# Ribosomal protein S5 and an antibody Fv: mutations at the VH/VL interface

The site on ribosomal protein S5 from *Vandammella animalimorsus* poses a mixed chemical problem. Arg12 and Arg51 bring positive charge close to small or greasy residues such as Ala30, Ala47 and Leu67. Phe53 and Trp64 offer aromatic surface, and several stretches of backbone are open to hydrogen bonds. A binder has to satisfy all of these at once. S5 is a protein of the small ribosomal subunit.

The structures and binding outcomes on this page all came from a structure prediction model; none was measured in a laboratory.

Target, ribosomal protein S5: MGVTTIVQCKGRSYVTNSVGGQRARSTISACMAAARLGKKLLHKDFAGVQRIFDLDLPEHATRWEILSKGGAT

Starting Fv, VH and VL: VH: QVQLVQSGAEVKKPGASVKLSCKASGYTFRYDTIHWVRQAPGQSLEWLGWINSYNGKTQYSQKFQDRVTITRDTSARTSYMELSSLRSGDTAVYFCARESLLGNIEALDYWGKGTLVTVSS VL: DIQMTQSPDSLAVSLGERATINCKSSQSLSLGGGRNSYLAWYQQKPGQPPKVLIYWGSIRASGVPDRFSASGSGTDFTLTISSLQAADVAVYYCHQYYSPRWTFGQGTKVEIK

In silico complex, binder last:
């Protein structure tokens, strides 16, 4: 069970939903917005993000799993 | 200094299977996605599939999904690609390549040198 | 699957002149109003694996010279080499990573005229 986020394009920025009271954005990519959120949530335990391909997403959205070092084997 | 080290060249007969390996070394997160891409002599790149090293999920090219299997051994930091029911049209160089989860790049920024598989009678 | 079609299949360009390669996708590679596309460009020289040049539609990878640039959105994308050098003789591929099943264009061979 991993933490997930949804990133939407708003204007010229990619913006995450709020997770754990945190939000992030990027003008570069949805991946970077999700990664910045992951860093805010997990700090040194942040291990990266992985896109989840999902047919039920809102228009102009992508879903990302935020990965932690402590949960992997 | 990410490095993808691929297994050596193979010669196979039609109908056989081949299993190729791709070992990651250097600063490697087990969360990488490993892609397999082939190229017949003088031809275009052809994507075969990917495997997520963290959870083992795969996606295959529709053309190859009945014949290709991609696996990983997390402790060995190695991905394997097996292609069955080989035919002469499968003669190609088979590359592995990484999609780094921490790089903010979903493109394939590190590639192995490739493994030549020759299928002949 | 998203089909990727490059044009031309090959081109010959004089040293120092501009080379232009087009790539067209069968579906949009952009999220709504987003400025960047799920598209990369690769260079491949004989006997070598591909090397990424451009990702997110327009961002140069580390170490890629400024003479390489890329633009486009939606379904139409362009790679430009502003002043062709001998080292740029290669096959160039566009590639989409919008869908879970990744696809490459057929490639464009660039030669010196």
């Amino acid at each position: 069970m991993g933490v997930t986020t949804i990133v939407q394009c708003k204007g010229r920025s990619y913006v995450t939903n709020s997770v754990g009271g945190q939000r992030a954005r990027s003008t570069i990519s949805a991946c970077m917005a999700a990664a910045r959120l992951g860093k805010k949530l997990l700090h040194k335990d942040f291990a990266g993000v992985q896109r989840i391909f999902d047919l039920d997403l809102p228009e102009h959205a992508t879903r990302w799993e935020i990965l932690s070092k402590g949960g992997a084997t | 200094q990410v490095q993808l080290v691929q297994s050596g060249a193979e010669v196979k007969k039609p109908g056989a299977s081949v299993k190729l390996s791709c070992k990651a070394s250097g600063y490697t997160f087990r969360y990488d996605t490993i892609h397999w891409v082939r190229q017949a002599p003088g031809q275009s790149l052809e994507w075969l599939g990917w495997i997520n090293s963290y959870n083992g999920k795969t996606q295959y090219s529709q053309k190859f999904q009945d014949r290709v299997t991609i696996t990983r051994d997390t402790s060995a930091r190695t991905s394997y690609m097996e292609l069955s029911s080989l035919r002469s049209g499968d003669t190609a160089v088979y590359f592995c390549a990484r999609e780094s989860l921490l790089g903010n790049i979903e493109a394939l920024d590190y590639w192995g040198k490739g493994t030549l598989v020759t299928v002949s009678s | 699957d998203i089909q990727m079609t490059q044009s031309p299949d090959s081109l010959a360009v004089s040293l120092g002149e501009r080379a232009t390669i087009n790539c067209k996708s069968s579906q949009s590679l952009s999220l709504g109003g987003g400025r960047n596309s799920y598209l990369a460009w690769y260079q491949q020289k004989p006997g070598q694996p591909p090397k990424v040049l451009i990702y997110w539609g327009s961002i140069r990878a580390s170490g890629v010279p400024d003479r390489f640039s890329a633009s486009g959105s939606g379904t139409d994308f362009t790679l430009t080499i502003s002043s062709l050098q001998a080292a740029d003789v290669a096959v160039y591929y566009c590639h989409q990573y919008y869908s879970p099943r990744w696809t490459f264009g057929q490639g464009t061979k660039v030669e010196i005229k």

Numbering is sequential along each chain, not an antibody scheme. In the starting model, VH lay over Ala47, Gln50, Leu67 and Ala72, while VL covered Tyr14, Ile28, His60 and Arg51. VL Arg35 sat near the target's Arg12, a pairing of like charges.

## Trial 1: VH Y31F, VH N104S, VL Y97S

Together, VH Y31F, VH N104S and VL Y97S were predicted to render the binder less potent at binding the target. The starting design remained the running best. In it, VH Tyr31 (CDR-H1) packed against Ala47 and Leu67, and its side chain hydrogen-bonded to the backbone of Ser68. VH Asn104 (CDR-H3) only grazed Cys31 and Ala35, and VL Tyr97 (CDR-L3) made a backbone hydrogen bond to Arg51. The mutant's own contacts were not modelled reliably, so the loss cannot be pinned on one mutation.

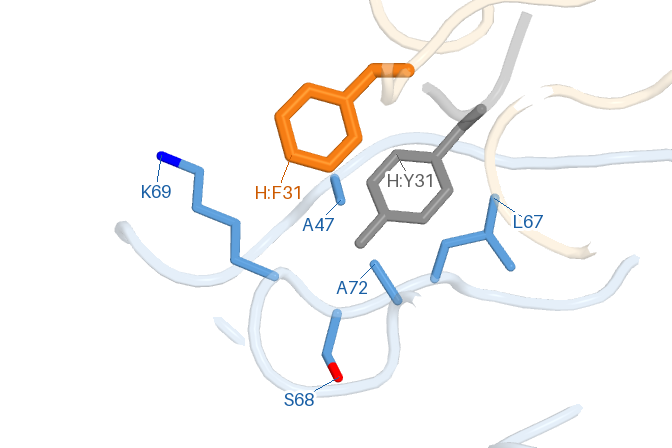
VH Y31F, with the old side chain in gray, the new one in orange and target residues Ala47, Leu67, Ser68, Lys69 and Ala72 in blue. These views use one predicted model apiece and draw its polar contacts as dashes; a bond that most other predictions lack is treated as absent in the text.

## Trial 2: VL G33R, VL N36Q, VL S58Y

Think of VL G33R, N36Q and S58Y, taken together, as a large predicted upgrade to binding. This mutant became the running best. In CDR-L1, Gln36 kept the backbone hydrogen bond to Tyr14, packed on Tyr14 and Ser29, and moved its side-chain hydrogen bond from the backbone of Ile28 to that of Ala30. Tyr58 (CDR-L2), where serine had no steady contact, now hydrogen-bonded through its side chain to the backbone of Ile28. Arg33 made only light contact with Cys9, Gly11 and Arg12. The longer polar side chains at 36 and 58 probably helped, but the three mutations were not separated.

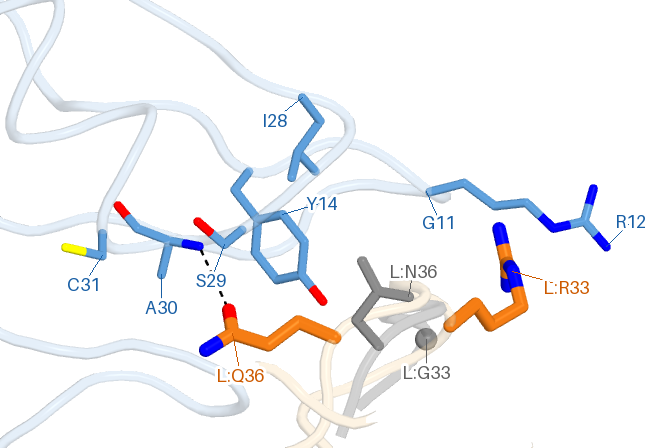
VL N36Q and G33R, with target residues Gly11, Arg12, Tyr14, Ile28, Ser29, Ala30 and Cys31.

## Trial 3: VL Y38W

Relative to the running best, VL Y38W was predicted to bind better, and it was carried forward. Tyr38, in CDR-L1, had packed on Arg51. Trp38 packed on Ala30 and Thr62 instead, and nearby VL Leu31 picked up Ala61. VH Leu101 lost its packing on Leu67. The likely benefit was the larger aromatic surface set against small target residues.

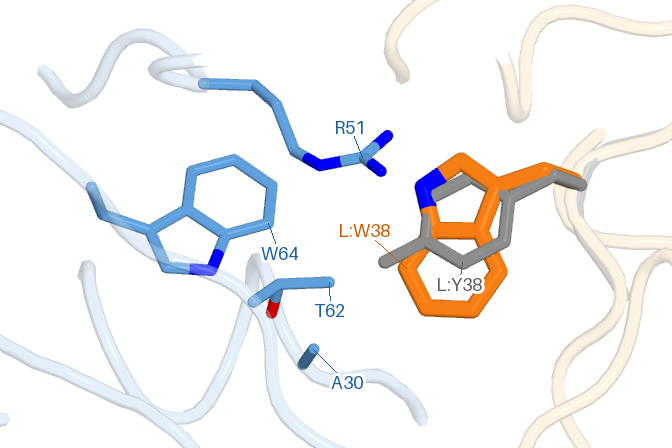
VL Y38W, with target residues Ala30, Arg51, Thr62 and Trp64.

## Trial 4: VL G34R

For binding to the target, VL G34R was predicted to be strongly detrimental, so the running best did not change. Gly34 (CDR-L1) lay lightly against Cys9, Gly11, Arg12 and Tyr14. The model gave no dependable placement for Arg34. A plausible reason is that a long, positively charged side chain suited neither the close quarters nor the neighboring Arg12.

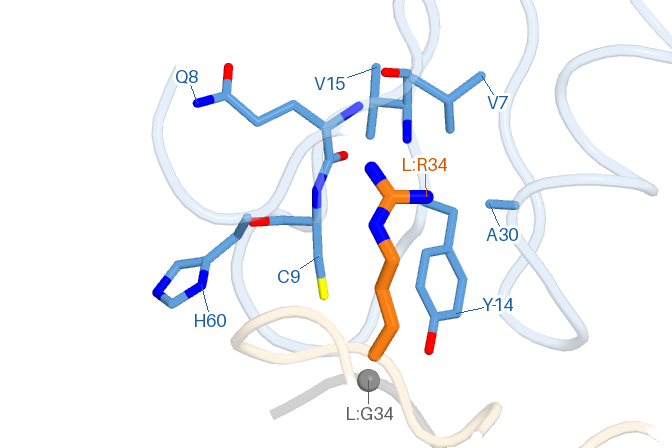
VL G34R laid onto the earlier design's pose, with target residues Val7, Gln8, Cys9, Tyr14, Val15, Ala30 and His60.

## Trial 5: VH Y31F

Annotation for VH Y31F, on its own this time: predicted to be about affinity-neutral. The running best was kept, with Tyr31 in place. Phe31 still packed on Ala47 and Leu67, added Ala72, and retained the backbone hydrogen bond to Gln50 that Tyr31 had made. VH Leu101 also gained packing on Val49, Gln50 and Leu67. The tyrosine's hydroxyl therefore appeared dispensable here, presumably because the aromatic ring supplied most of the contact.

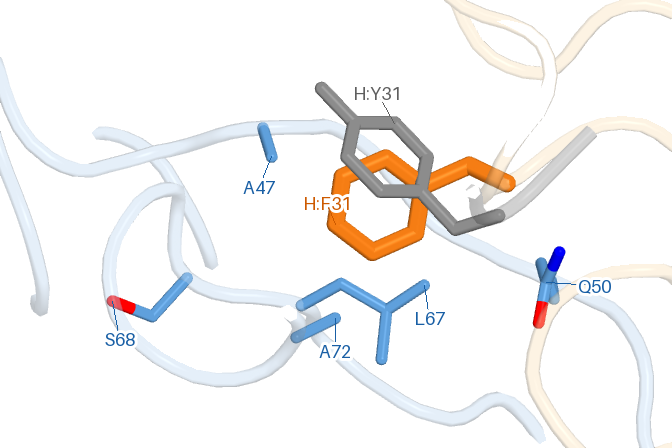
VH Y31F, with target residues Ala47, Gln50, Leu67, Ser68 and Ala72.

## Trial 6: VH N104W

For the VH N104W mutant, predicted target affinity versus the running best was lower, and the mutation was dropped. Asn104, in CDR-H3, had skimmed Cys31, Ala35, Phe46, Gly48 and Val49. Trp104 packed firmly on Cys31, Ala35, Lys39 and Phe46, and VH Leu101 gained packing on Gln50. The mutant thus made more contact yet was predicted to bind less well, and the contacts do not explain why.

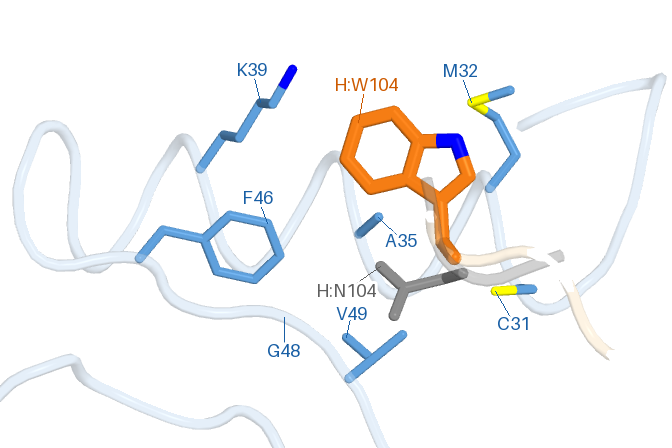
VH N104W, with target residues Cys31, Met32, Ala35, Lys39, Phe46, Gly48 and Val49.

## Trial 7: VH R30I, VL G32E, VL R33L

The combination of VH R30I, VL G32E and VL R33L was predicted to render the binder far less potent at binding the target. The running best stood. There, VH Arg30 (CDR-H1) just reached Ala72, VL Gly32 made a backbone hydrogen bond to His60, and VL Arg33 packed on Arg12 despite the like charges. No trustworthy contacts were available for the replacements, and the three effects cannot be told apart.

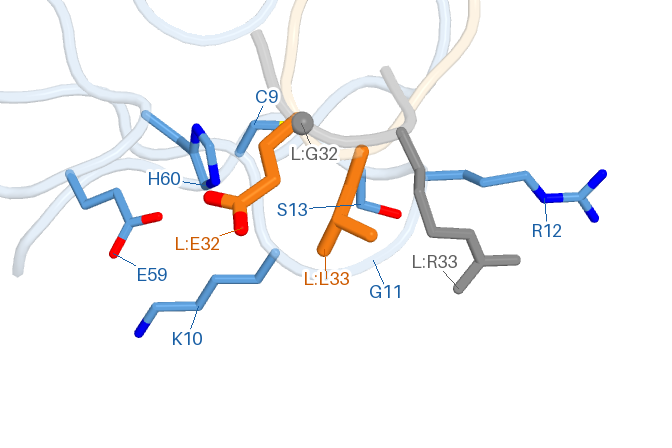
VL R33L and G32E laid onto the earlier design's pose, with target residues Cys9, Lys10, Gly11, Arg12, Ser13, Glu59 and His60.

## Trial 8: VH N104D

Think of VH N104D as a large predicted downgrade to binding; the running best was unchanged. Aspartate is close to asparagine in size but carries a negative charge. The target residues that Asn104 skimmed, Cys31, Ala35, Phe46, Gly48 and Val49, offer no positive partner, so the charge itself was probably costly. The mutant's placement at this position was too uncertain to check that idea.

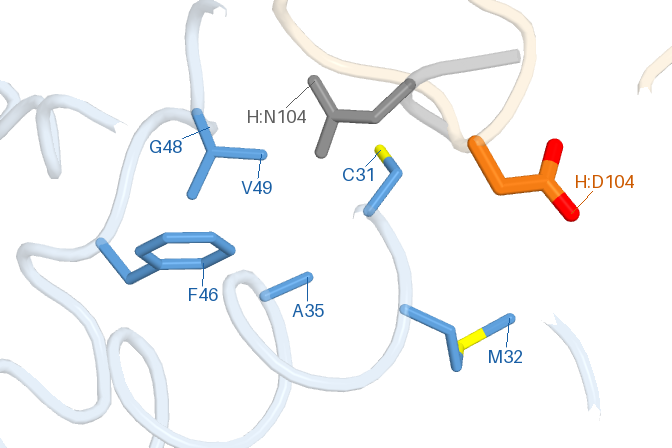
VH N104D laid onto the earlier design's pose, with target residues Cys31, Met32, Ala35, Phe46, Gly48 and Val49.

## Trial 9: VL W38D, VL Y98F

Relative to the running best, the pair VL W38D and VL Y98F was predicted to bind much worse, and it was not kept. Asp38 formed a salt bridge with Arg51 but gave up the tryptophan's packing on Ala30 and Thr62. In CDR-L3, Phe98 only brushed Arg51 and Phe53, without the backbone hydrogen bond Tyr98 had made to Arg51. New contacts from VH Thr33 to Gln50 and from VL Leu31 to Tyr14 did not offset the change. One salt bridge was apparently poor compensation for the combined losses.

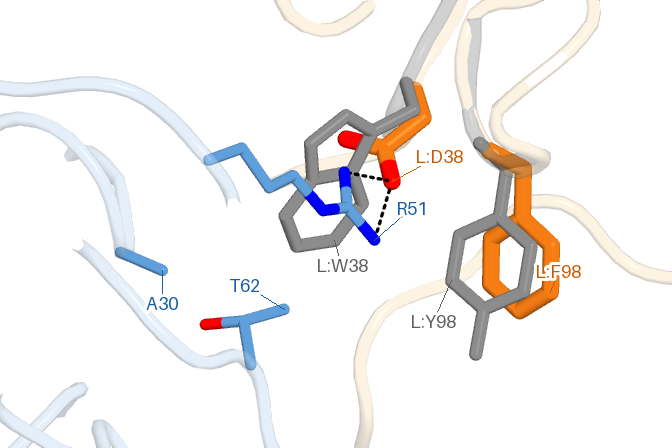
VL W38D and Y98F, with target residues Ala30, Arg51 and Thr62.

## Trial 10: VH Y31G, VL L31F, VL G32A

For binding to the target, VH Y31G, VL L31F and VL G32A together were predicted to be strongly detrimental. The running best held. It used VH Tyr31 against Ala47 and Leu67, VL Leu31 against His60 and Ala61, and the backbone of VL Gly32 to hydrogen-bond His60. Glycine at VH 31 removed a whole aromatic side chain, a likely contributor, though the mutant's interface was unresolved and the mutations were not tested apart.

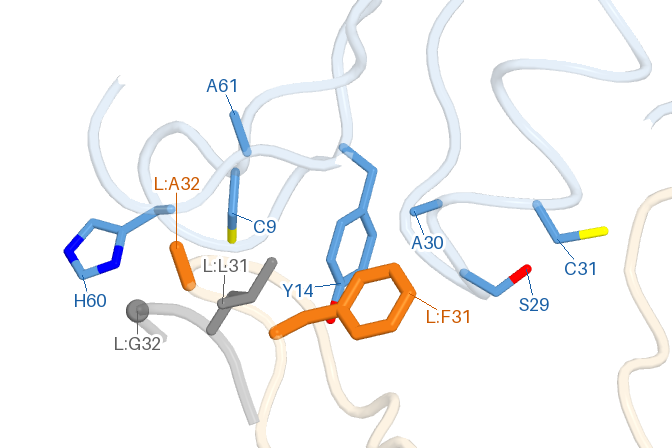
VL L31F and G32A laid onto the earlier design's pose, with target residues Cys9, Tyr14, Ser29, Ala30, Cys31, His60 and Ala61.

## Trial 11: VH E106D, VL R33G, VL W38D

Annotation for VH E106D, VL R33G and VL W38D combined: predicted to be strongly affinity-reducing. The running best stayed in place. Its VH Glu106 (CDR-H3) packed on Cys31 and Trp64, VL Arg33 on Arg12, and VL Trp38 on Ala30 and Thr62. All three replacements were shorter, so lost packing is a reasonable suspicion, but the model offered no firm view of the new contacts.

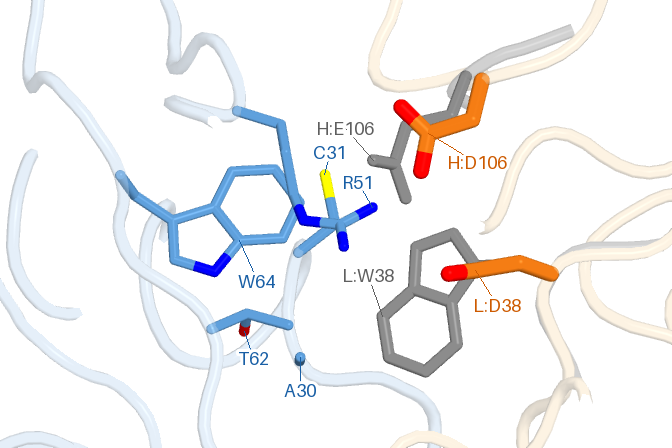
VH E106D and VL W38D laid onto the earlier design's pose, with target residues Ala30, Cys31, Arg51, Thr62 and Trp64.

## Trial 12: VH N104E, VL G34K, VL S99G

For the mutant carrying VH N104E, VL G34K and VL S99G, predicted target affinity versus the running best was much lower. It was set aside. VH Asn104 and VL Gly34 had each made only light contact, as had VL Ser99 (CDR-L3) with Phe53. The mutant placed a negative charge at VH 104 and a positive one at VL 34, either of which may have hurt, but their shares are unknown.

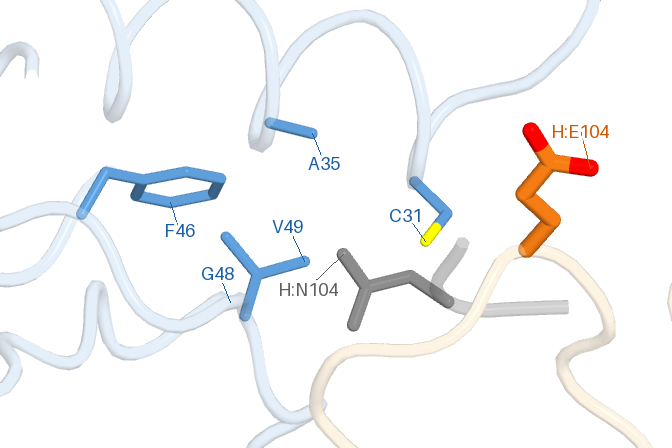
VH N104E laid onto the earlier design's pose, with target residues Cys31, Ala35, Phe46, Gly48 and Val49.

## Trial 13: VL L31M, VL W56R

Combining VL L31M with VL W56R was predicted to render the binder far less potent at binding the target, leaving the running best as it was. VL Leu31 had packed on His60 and Ala61. VL Trp56, in CDR-L2, had covered Ile28, Ser29, Cys31 and Met32. Replacing that broad aromatic side chain with a charged arginine was probably unfavorable on a largely nonpolar patch, although L31M was not tested separately.

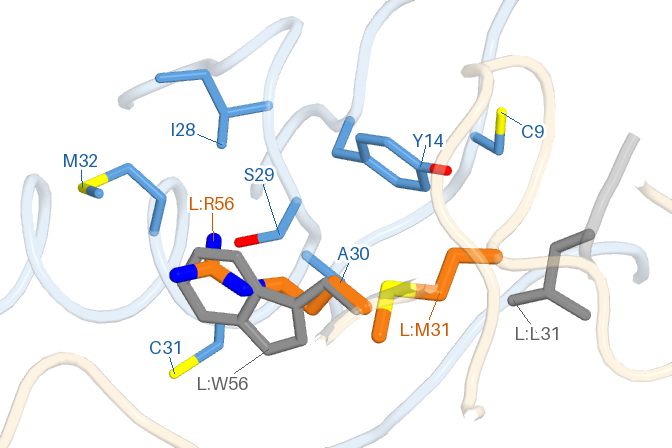
VL W56R and L31M laid onto the earlier design's pose, with target residues Cys9, Tyr14, Ile28, Ser29, Ala30, Cys31 and Met32.

## Trial 14: VH Y31L, VL W38L

Think of VH Y31L with VL W38L as a large predicted downgrade to binding; neither mutation was carried forward. Tyr31 had packed on Ala47 and Leu67, and Trp38 on Ala30 and Thr62. Leucine is greasy but lacks an aromatic ring, so greasiness alone was probably not enough across these two positions. Which one mattered more remains open.

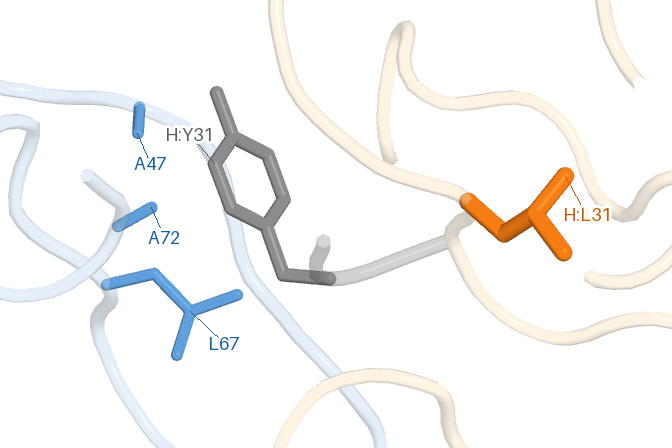
VH Y31L laid onto the earlier design's pose, with target residues Ala47, Leu67 and Ala72.

## Trial 15: VH E99F, VH L101Y

Relative to the running best, VH E99F plus VH L101Y was predicted to bind better, and the pair was adopted. Both residues lie in CDR-H3. Leu101 had only touched Ala47, Gly48, Val49, Gln50 and Leu67 lightly. Tyr101 packed on Val49, Gln50, Arg51 and Trp64, with a backbone-to-backbone hydrogen bond to Val49. Position 99 had no steady target contact before or after. The larger aromatic side chain at 101 is the likelier source of the gain, but the pair was never split.

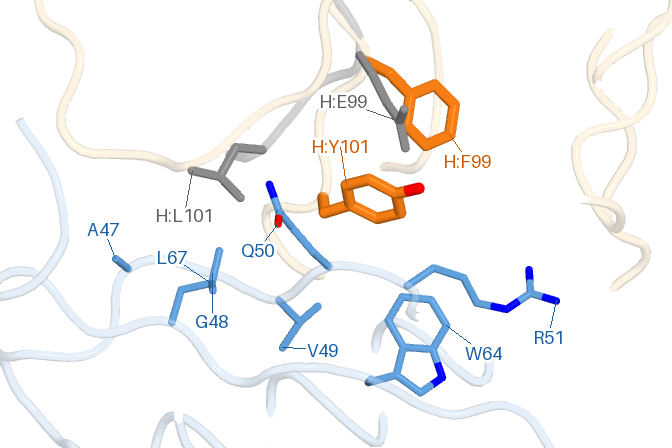
VH L101Y and E99F, with target residues Ala47, Gly48, Val49, Gln50, Arg51, Trp64 and Leu67.

## The final design

The trial 15 mutant was the overall best, predicted to bind far better than the starting design. It carried VH E99F and L101Y, and VL G33R, N36Q, Y38W and S58Y.

Final Fv, VH and VL: VH: QVQLVQSGAEVKKPGASVKLSCKASGYTFRYDTIHWVRQAPGQSLEWLGWINSYNGKTQYSQKFQDRVTITRDTSARTSYMELSSLRSGDTAVYFCARFSYLGNIEALDYWGKGTLVTVSS VL: DIQMTQSPDSLAVSLGERATINCKSSQSLSLGRGRQSWLAWYQQKPGQPPKVLIYWGYIRASGVPDRFSASGSGTDFTLTISSLQAADVAVYYCHQYYSPRWTFGQGTKVEIK

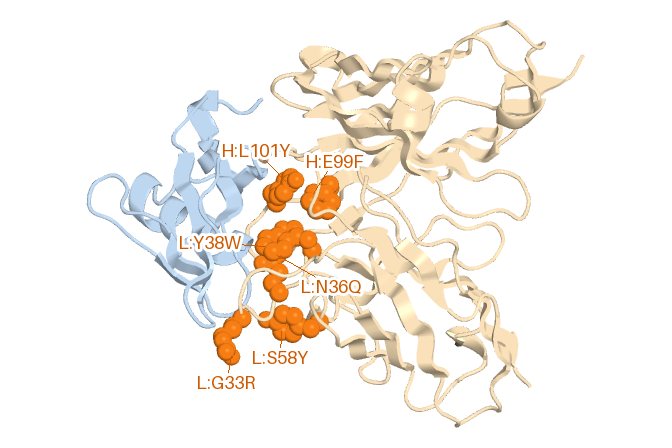
The whole final complex, with the target in pale blue, the binder in pale orange and the side chains that differ from the start as orange spheres.

## What this target wants from a binder

The predictions favor aromatic side chains at several positions. The clearest case is VL 38, where tryptophan, tested alone, improved on tyrosine by packing on Ala30 and Thr62; aspartate and leucine appeared only in losing combinations. At VH 31, tyrosine and phenylalanine were nearly interchangeable against Ala47 and Leu67, while glycine and leucine fell in losing groups. Tyrosine at VH 101 and tryptophan at VL 56 also look worth keeping, with less certainty.

Along Tyr14 to Ala30, the predictions favor polar side chains that reach the target's backbone: glutamine at VL 36 and tyrosine at VL 58. Both arrived together with VL Arg33, so their separate values are unknown.

Two positions call for restraint. VH 104 is best left as asparagine, since tryptophan and aspartate each did worse alone. VL 34 is best left as glycine, since arginine alone was strongly unfavorable. Changes at VL 31, VL 32 and VH 106 came only within losing combinations, which argues for caution rather than a firm rule.

Above all, the predictions warn against judging a mutation by contact alone: neither the extra packing of VH Trp104 nor the salt bridge of VL Asp38 came with better predicted binding.